Mutational analysis of a nanobody designed against a Caldisphaera metallopeptidase

The nanobody covered a patch of helices and loops on a metallopeptidase from Caldisphaera sp., where hydrophobic side chains lay among polar and charged ones. All structures and binding outcomes described here were computed rather than measured.

Target sequence: MIKYQKDIKLENLVRCVILSLNMDYIKQDNVFIIRSFNTKTKAVARIYSIPSAIRYVMKIEPIYVIEIISEKFDKLTYDEKVKVIIHELLHIPIGFTGGLRPHGDKVNERIVNKLFKKINLENCIY

Starting nanobody: DVQLQASGGGSVQAGGSLRLSCVASQNLDDLASMGWYRQVPGSQRERVALIFEELIDYAGSVEGRFTISRDNAKNSIYLQMNNLKPEDSAVYYCRAALLKEYWGQGTQVTVSS

A model of the two together, with the target as the first chain:
């Protein structure tokens, strides 16, 4: 059975990455971070949004959920964990519209590595 | 504080082109996100084109017609607007964010039929 769990330390790390990269367009109260256990996937993390039709009917602002696949993520080094977090955050459009930016020209390893080199994590405890 | 100065607005017939400029008082590499918004009286400001690092997002209504670009040597971003339509008429504002947000003074774009 898949189990979901909040993790305050992980949430603090994600928020620290957002601040350290100055991603001011991210409405942090509308981004939720959860862990999952017993997932059968190759992914290390996933990001979810609510389809626009549903948000219209329910009168919900755009929100995002970042799921961290515990069994895969916990095997990573600290630097690798931060790169995973950066990668998931890059799926969030600059307009914070509730859509997801796809993999490809704008979400890839090169951009993740570029941002990782700029980030200062001295104040990010994990 | 960051200062932003927008320019390049004007009047043009439908189908025409304009190029907006926004000059920042600070190195663009220090600015996390920048972009263009537009507003008609009585309406909320609407996102037009946004840039964060190498990432660019356009409003659906302008995609394919408008192009945002930046020139770090000139501390400037630009909005090339092609195939303009009357519904593109608005005051266009540039925005930048560094810990807090900063807005340019706006430049009027008027597109006539």
């Amino acid at each position: 059975m898949i189990k979901y769990q909040k993790d305050i330390k992980l949430e603090n790390l994600v928020r620290c990455v957002i601040l350290s990269l100055n991603m001011d367009y991210i409405k942090q109260d509308n981004v939720f971070i959860i862990r999952s256990f017993n997932t059968k996937t190759k992914a290390v993390a996933r990001i979810y949004s609510i389809p626009s039709a549903i948000r219209y009917v329910m009168k919900i602002e755009p929100i995002y959920v970042i799921e961290i696949i515990s069994e895969k993520f916990d095997k990573l080094t600290y630097d690798e964990k931060v790169k995973v977090i950066i990668h998931e955050l890059l799926h969030i459009p600059i307009g914070f519209t509730g859509g997801l930016r796809p993999h490809g020209d704008k979400v890839n390893e090169r951009i993740v590595n570029k941002l990782f080199k700029k980030i200062n994590l001295e104040n990010c405890i994990y | 504080d960051v200062q932003l100065q927008a320019s390049g607005g004007g009047s043009v017939q439908a189908g025409g082109s304009l190029r907006l400029s926004c000059v920042a008082s600070q190195n663009l590499d220090d600015l996390a996100s920048m972009g263009w918004y537009r507003q008609v009286p009585g309406s909320q400001r609407e996102r037009v084109a946004l840039i964060f690092e190498e990432l660019i997002d356009y409003a659906g209504s302008v995609e394919g017609r408008f192009t945002i670009s930046r020139d770090n040597a000139k501390n400037s971003i630009y909005l090339q607007m092609n195939n303009l339509k009357p519904e593109d008429s608005a005051v266009y504002y540039c925005r930048a964010a560094l810990l807090k947000e900063y807005w340019g003074q706006g430049t009027q774009v008027t597109v006539s039929s």

Residues are numbered sequentially along each chain, not by an antibody scheme. At the outset, CDR1 and CDR3 met target N22 and D24, while CDR2 reached from target M23, Y25 and I94 to a group of lysines and arginines. Every mutation was in the nanobody. Each mutant was built on and compared with the current lead, initially the starting design.

In S33N+L55F, the original serine had hydrogen-bonded to target D24, and the leucine had rested against target R101 and K106. Computed binding was essentially unchanged, and neither mutation was kept. Binder N33 added a hydrogen bond to the backbone of target N22, and F55 also reached target L90, I94 and I111. Losses elsewhere, including the hydrogen bond from binder D57 to the target I94 backbone, may have offset these gains.

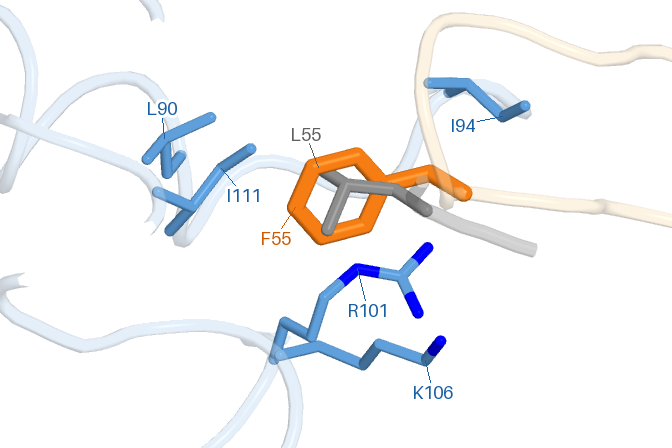
L55F among target L90, I94, R101, K106 and I111, with the old side chain gray, the new one orange and target residues blue. Dashes in these pictures mark polar contacts in a single prediction; the text follows the consensus of the predictions, so the two can differ.

L50S+D57T altered two neighbors of target I94. The aspartate had also bonded to that residue's backbone, touched target P93 and formed a salt bridge with target R101. The pair was predicted to destabilize the complex severely. No reliable pose emerged, and the cost could not be divided between the mutations.

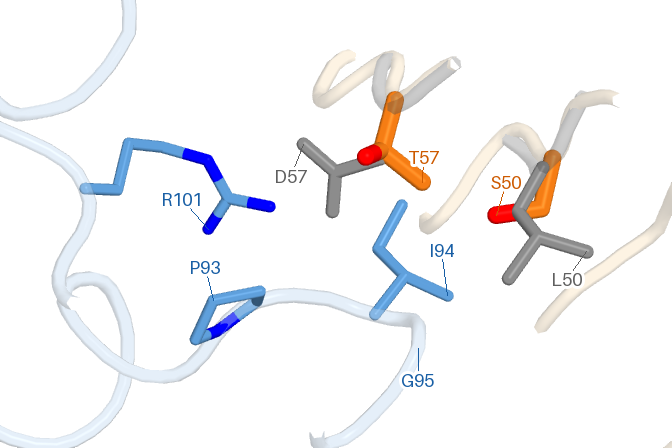
L50S+D57T laid onto the lead's pose, near target P93, I94, G95 and R101.

L50K+L55M replaced the leucines lying against target I94 and against target R101 and K106, respectively. The modelled interaction got weaker, and the nanobody's placement was uncertain. A charged lysine may have been a poor partner for isoleucine, although the methionine could also have contributed.

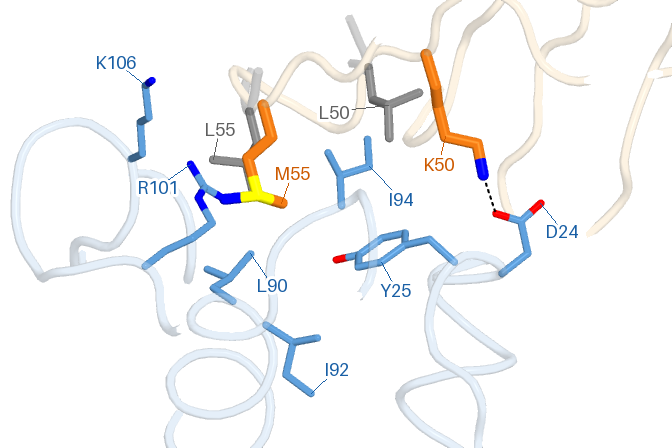
L50K+L55M with target D24, Y25, L90, I92, I94, R101 and K106.

D57V changed only the aspartate that engaged target P93, I94 and R101. Computed binding fell sharply, leaving no dependable geometry to inspect. Valine lacks a carboxylate and branches close to the backbone, so either lost charge or an awkward shape beside this target loop may have been responsible.

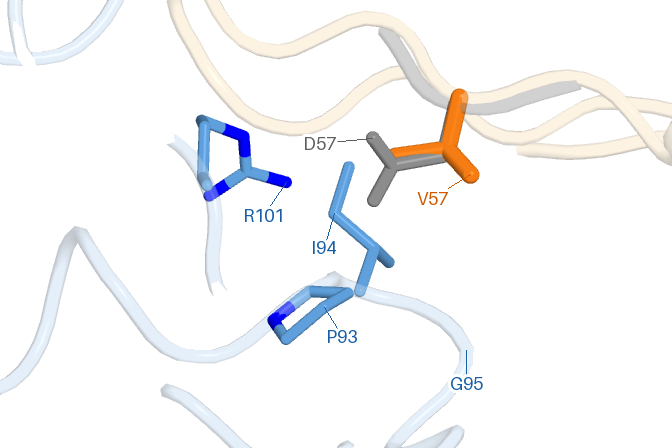
D57V superimposed on the lead's pose, beside target P93, I94, G95 and R101.

F52L substituted leucine for the CDR2 ring that sat against target M23, Y25 and I94. It was predicted to destabilize the complex. The leucine only grazed target L21, N22, M23 and Y25, and binder S33 lost its hydrogen bond to target D24. A broad aromatic face probably covered this surface better than a shorter aliphatic group.

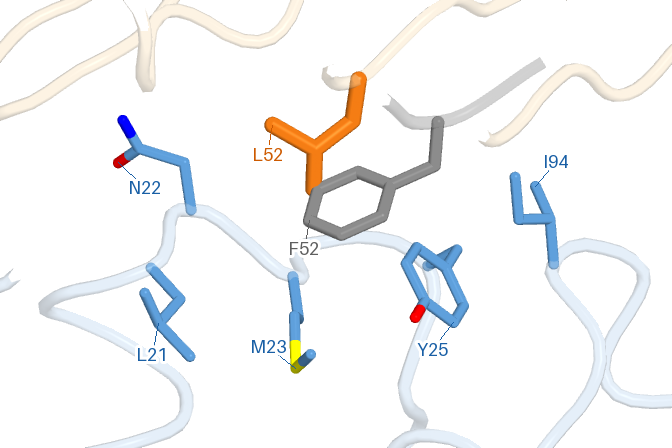
F52L with target L21, N22, M23, Y25 and I94.

L55V+R95H shortened the leucine beside target R101 and K106 and replaced the CDR3 arginine that formed a salt bridge with target D24. The modelled interaction became much weaker, without a trustworthy pose. Histidine is shorter than arginine and mostly neutral, and valine has little reach, so either mutation could have contributed.

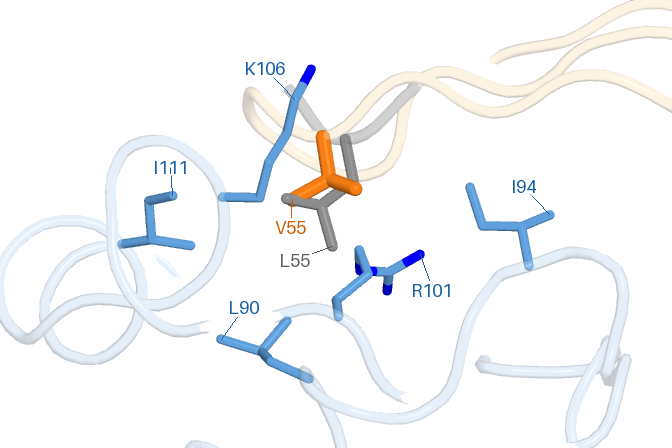
L55V with target L90, I94, R101, K106 and I111.

F52Y+L98S added a hydroxyl to the ring facing target M23, Y25 and I94 and replaced a CDR3 leucine that had just brushed target N22. Computed binding went up, and this mutant became the current lead. Binder Y52 retained the ring's contacts and hydrogen-bonded to the backbone of target L21, while S98 remained peripheral. The backbones of binder L31 and E54 gained hydrogen bonds to target N22 and K106, respectively. The tyrosine offered a plausible explanation, but it was not tested alone.

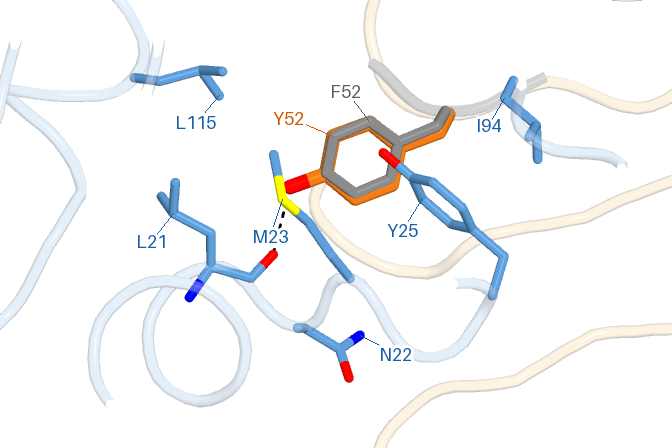
F52Y with target L21, N22, M23, Y25, I94 and L115.

L55F+S98L enlarged the leucine now touching target L90, I94 and R101 and reverted the serine that skimmed target N22. The pair was predicted to stabilize the complex, giving a current lead that differed from the start by F52Y+L55F. Binder F55 extended to target K106 and I111, and L98 settled against target N22, although binder D57 lost its salt bridge and backbone hydrogen bond. The ring probably suited this mixture of aliphatic residues and long basic side chains, but the restored leucine may have shared the credit.

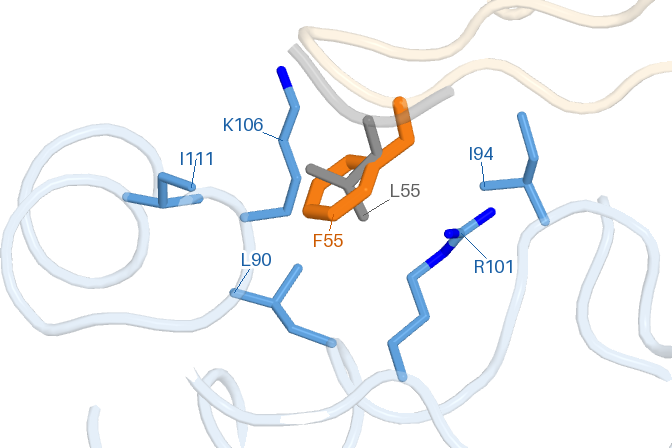
L55F with target L90, I94, R101, K106 and I111.

Y52L+F55N removed both rings, one from target L21, M23, Y25 and I94 and the other from the patch around target L90 and I111. Computed binding dropped steeply, and the nanobody could not be placed reliably. The loss of so much nonpolar surface was a likely cause.

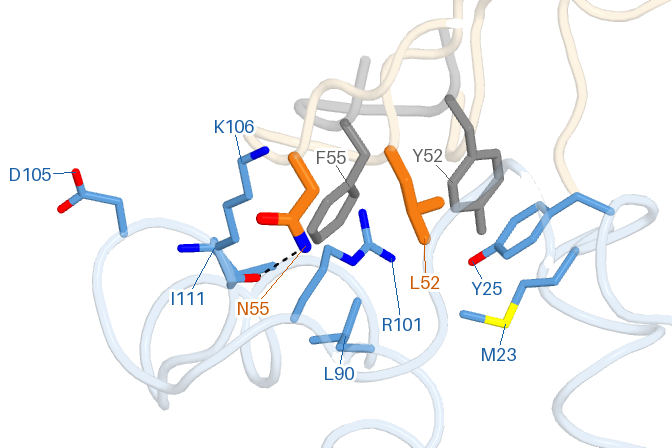
Y52L+F55N with target M23, Y25, L90, R101, D105, K106 and I111.

S33N, on its own, lengthened the CDR1 side chain bonded to target D24. The modelled interaction stayed about the same, and serine was retained. Asparagine preserved that bond, leaned against target D24 and also bonded to the target N22 backbone. The extra polar contact may only have repaid the cost of displacing water.

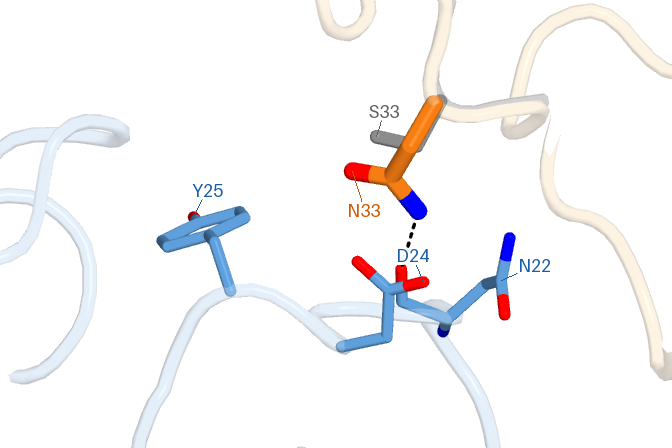
S33N with target N22, D24 and Y25.

Y52L+F55I put aliphatic residues in place of the tyrosine over target M23 and Y25 and the phenylalanine near target L90 and I111, both of which also touched target I94. A large destabilization was predicted. The pose shifted, moving binder L52 to target L90 and L115, and neither new side chain reached target I94. Hydrophobicity alone apparently could not substitute for the size and shape of the rings.

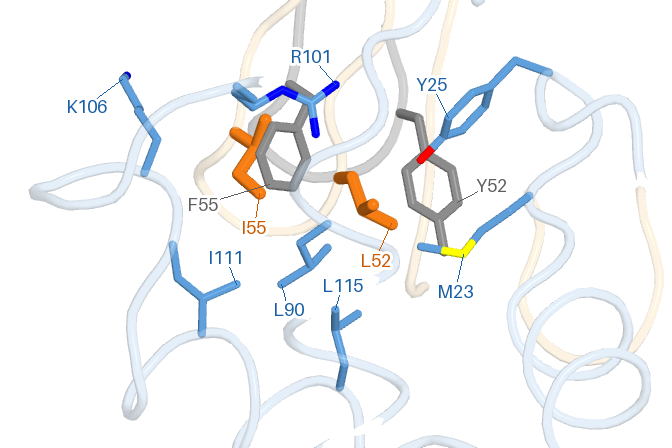
Y52L+F55I with target M23, Y25, L90, R101, K106, I111 and L115.

F55N exchanged only the ring spanning target L90, I94, R101, K106 and I111. Computed binding went down markedly. Asparagine kept just target I94 and K106, and binder E54 lost its salt bridge to target R110. A small polar amide probably left the hydrophobic patch poorly covered.

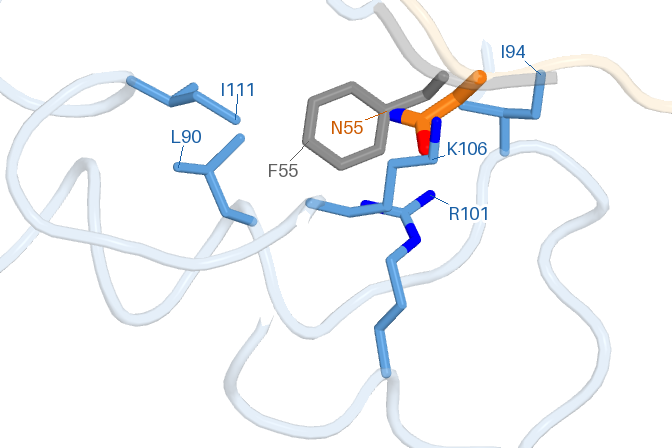
F55N with target L90, I94, R101, K106 and I111.

F55V+A97I replaced the same ring together with a CDR3 alanine whose backbone bonded to target N22. The modelled interaction got far weaker. Valine missed target L90 and K106, while isoleucine lay against target D24 and Y25, and binder S33 and R95 both lost their bonds to target D24. Reduced coverage at one site and crowding at the other may both have mattered.

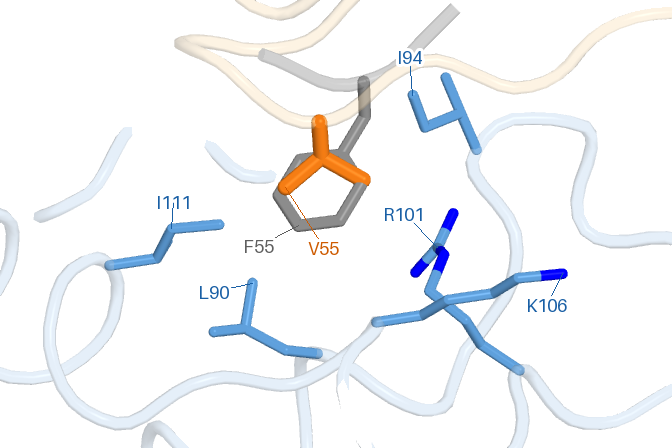
F55V with target L90, I94, R101, K106 and I111.

D57I changed the aspartate that, in the current lead, simply rested against target I94 and G95. It was predicted to destabilize the complex greatly, and no credible pose resulted. Because the salt bridge to target R101 was already absent, its loss could not explain this. Like threonine and valine, isoleucine is uncharged and beta-branched, which suggested a role for local shape or overall charge.

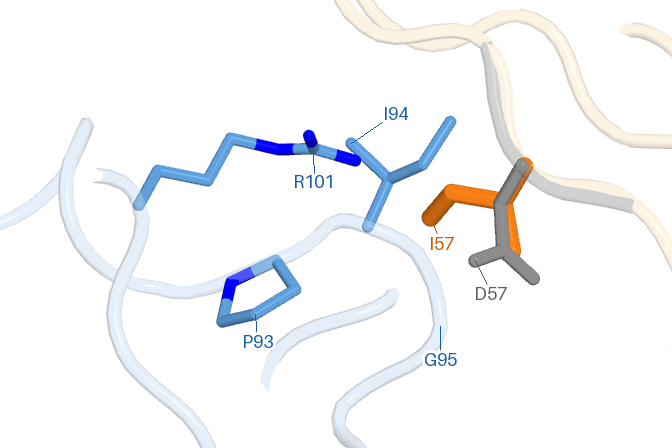
D57I overlaid on the lead's pose, near target P93, I94, G95 and R101.

Y52H placed a smaller ring where tyrosine had bonded to the target L21 backbone and covered target M23, Y25 and I94. Computed binding fell substantially. Histidine hydrogen-bonded to the backbones of target L21 and N22 and still met Y25, but lost M23 and I94. Hydrogen bonds seemingly could not make up for nonpolar contact here.

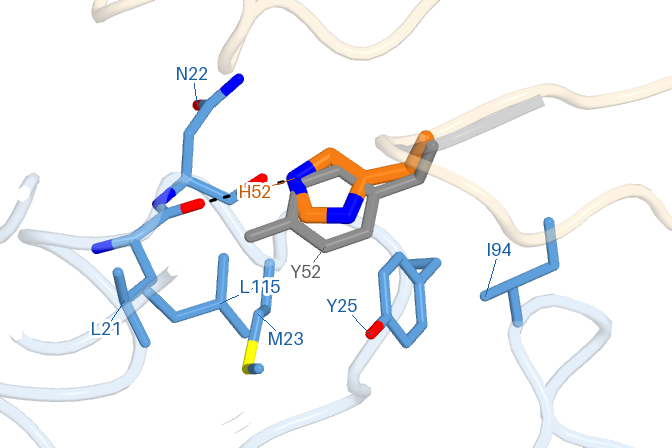
Y52H with target L21, N22, M23, Y25, I94 and L115.

L98R introduced a charge at the CDR3 leucine lying against target N22. The modelled interaction got stronger, and the mutation joined the current lead. Arginine touched the same residue and formed no new salt bridge, so the contacts did not explain the gain. A polar side chain may simply have suited this edge of the interface.

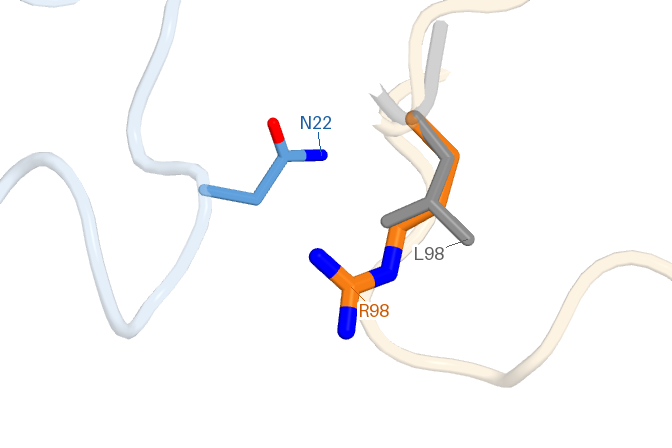
L98R beside target N22.

M34Q+L99R altered a CDR1 methionine with no consistent target contact and a CDR3 leucine that only grazed target N22. A severe loss of computed binding followed. Neither new residue engaged the target further, while binder D30 and L31 lost their contacts with target K118, and L31 its bond to target N22. This methionine usually points into a nanobody's core, so glutamine may have disturbed the support for CDR1.

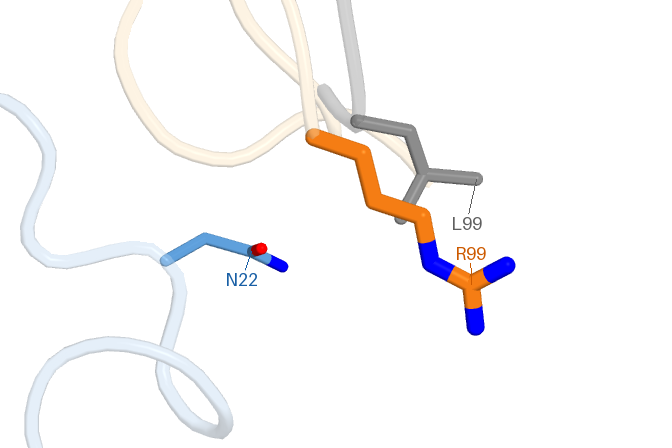
L99R near target N22.

L31M+Y52D changed the CDR1 leucine contacting target N22 and K118 and the tyrosine engaging target L21, M23, Y25 and I94. The modelled interaction weakened greatly, and the pose was unresolved. A short, charged aspartate was probably a poor replacement for the ring, though the methionine's effect was not separated.

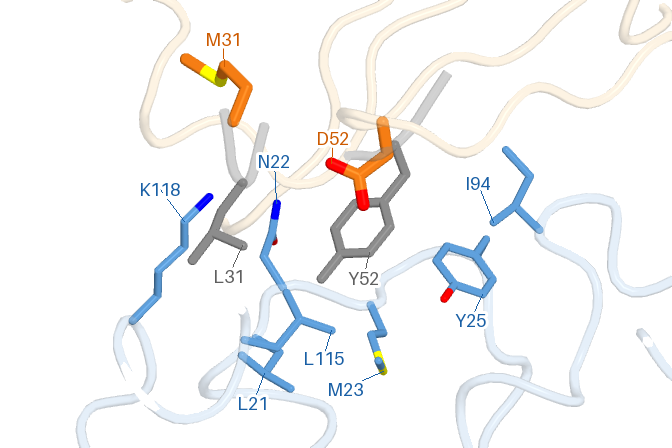
L31M+Y52D laid onto the lead's pose, with target L21, N22, M23, Y25, I94, L115 and K118.

L99R alone replaced the leucine at the fringe of target N22. Computed binding held roughly steady, and the mutation was not kept. Arginine remained just as peripheral. This implicated M34Q, alone or in combination, in the earlier loss.

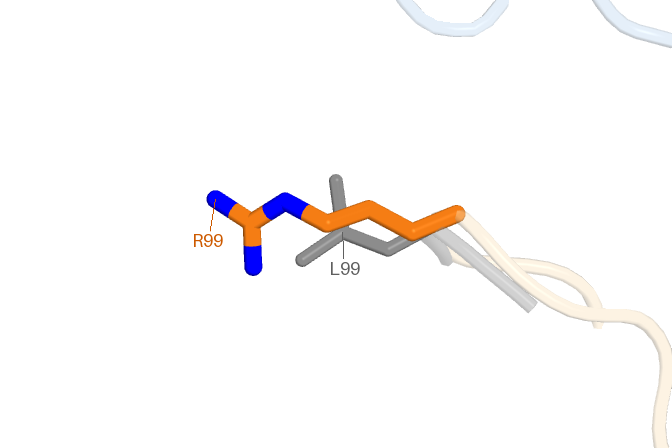
L99R, with no target residue close enough to be drawn.

The best design overall carried F52Y+L55F+L98R. It was predicted to bind far more strongly than the starting nanobody, and its interface was modelled with confidence.

Final nanobody: DVQLQASGGGSVQAGGSLRLSCVASQNLDDLASMGWYRQVPGSQRERVALIYEEFIDYAGSVEGRFTISRDNAKNSIYLQMNNLKPEDSAVYYCRAARLKEYWGQGTQVTVSS

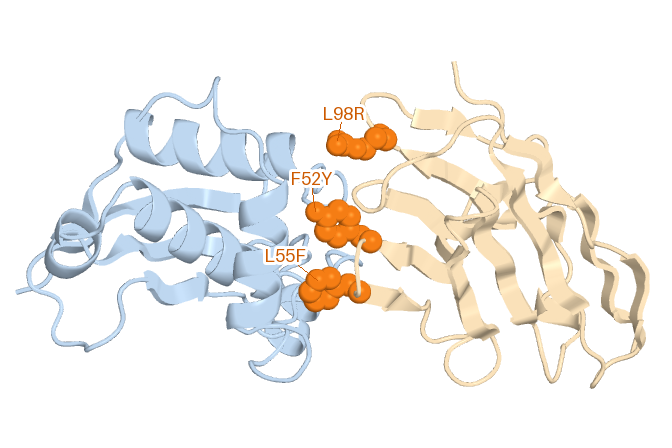
The final complex, with the target pale blue, the nanobody pale orange and side chains that differ from the start as orange spheres.

Taken together, the predictions favored two large aromatic residues in CDR2: a tyrosine at binder position 52, covering target M23, Y25 and I94 while bonding to the L21 backbone, and a phenylalanine at position 55, spanning target L90, I94, R101, K106 and I111. They also favored keeping binder L50 and D57 beside target I94. Around this center, the preferred model paired binder D30, E53 and E54 with the basic rim of target K106, R110, K114 and K118, although those acids were never varied. Binder S33 and R95 held target D24, binder A97 bonded to target N22 through its backbone, and arginine was preferred over leucine at position 98. The predictions disfavored smaller side chains at binder positions 52 and 55, beta-branched replacements for D57 and, less directly, a polar substitute for M34.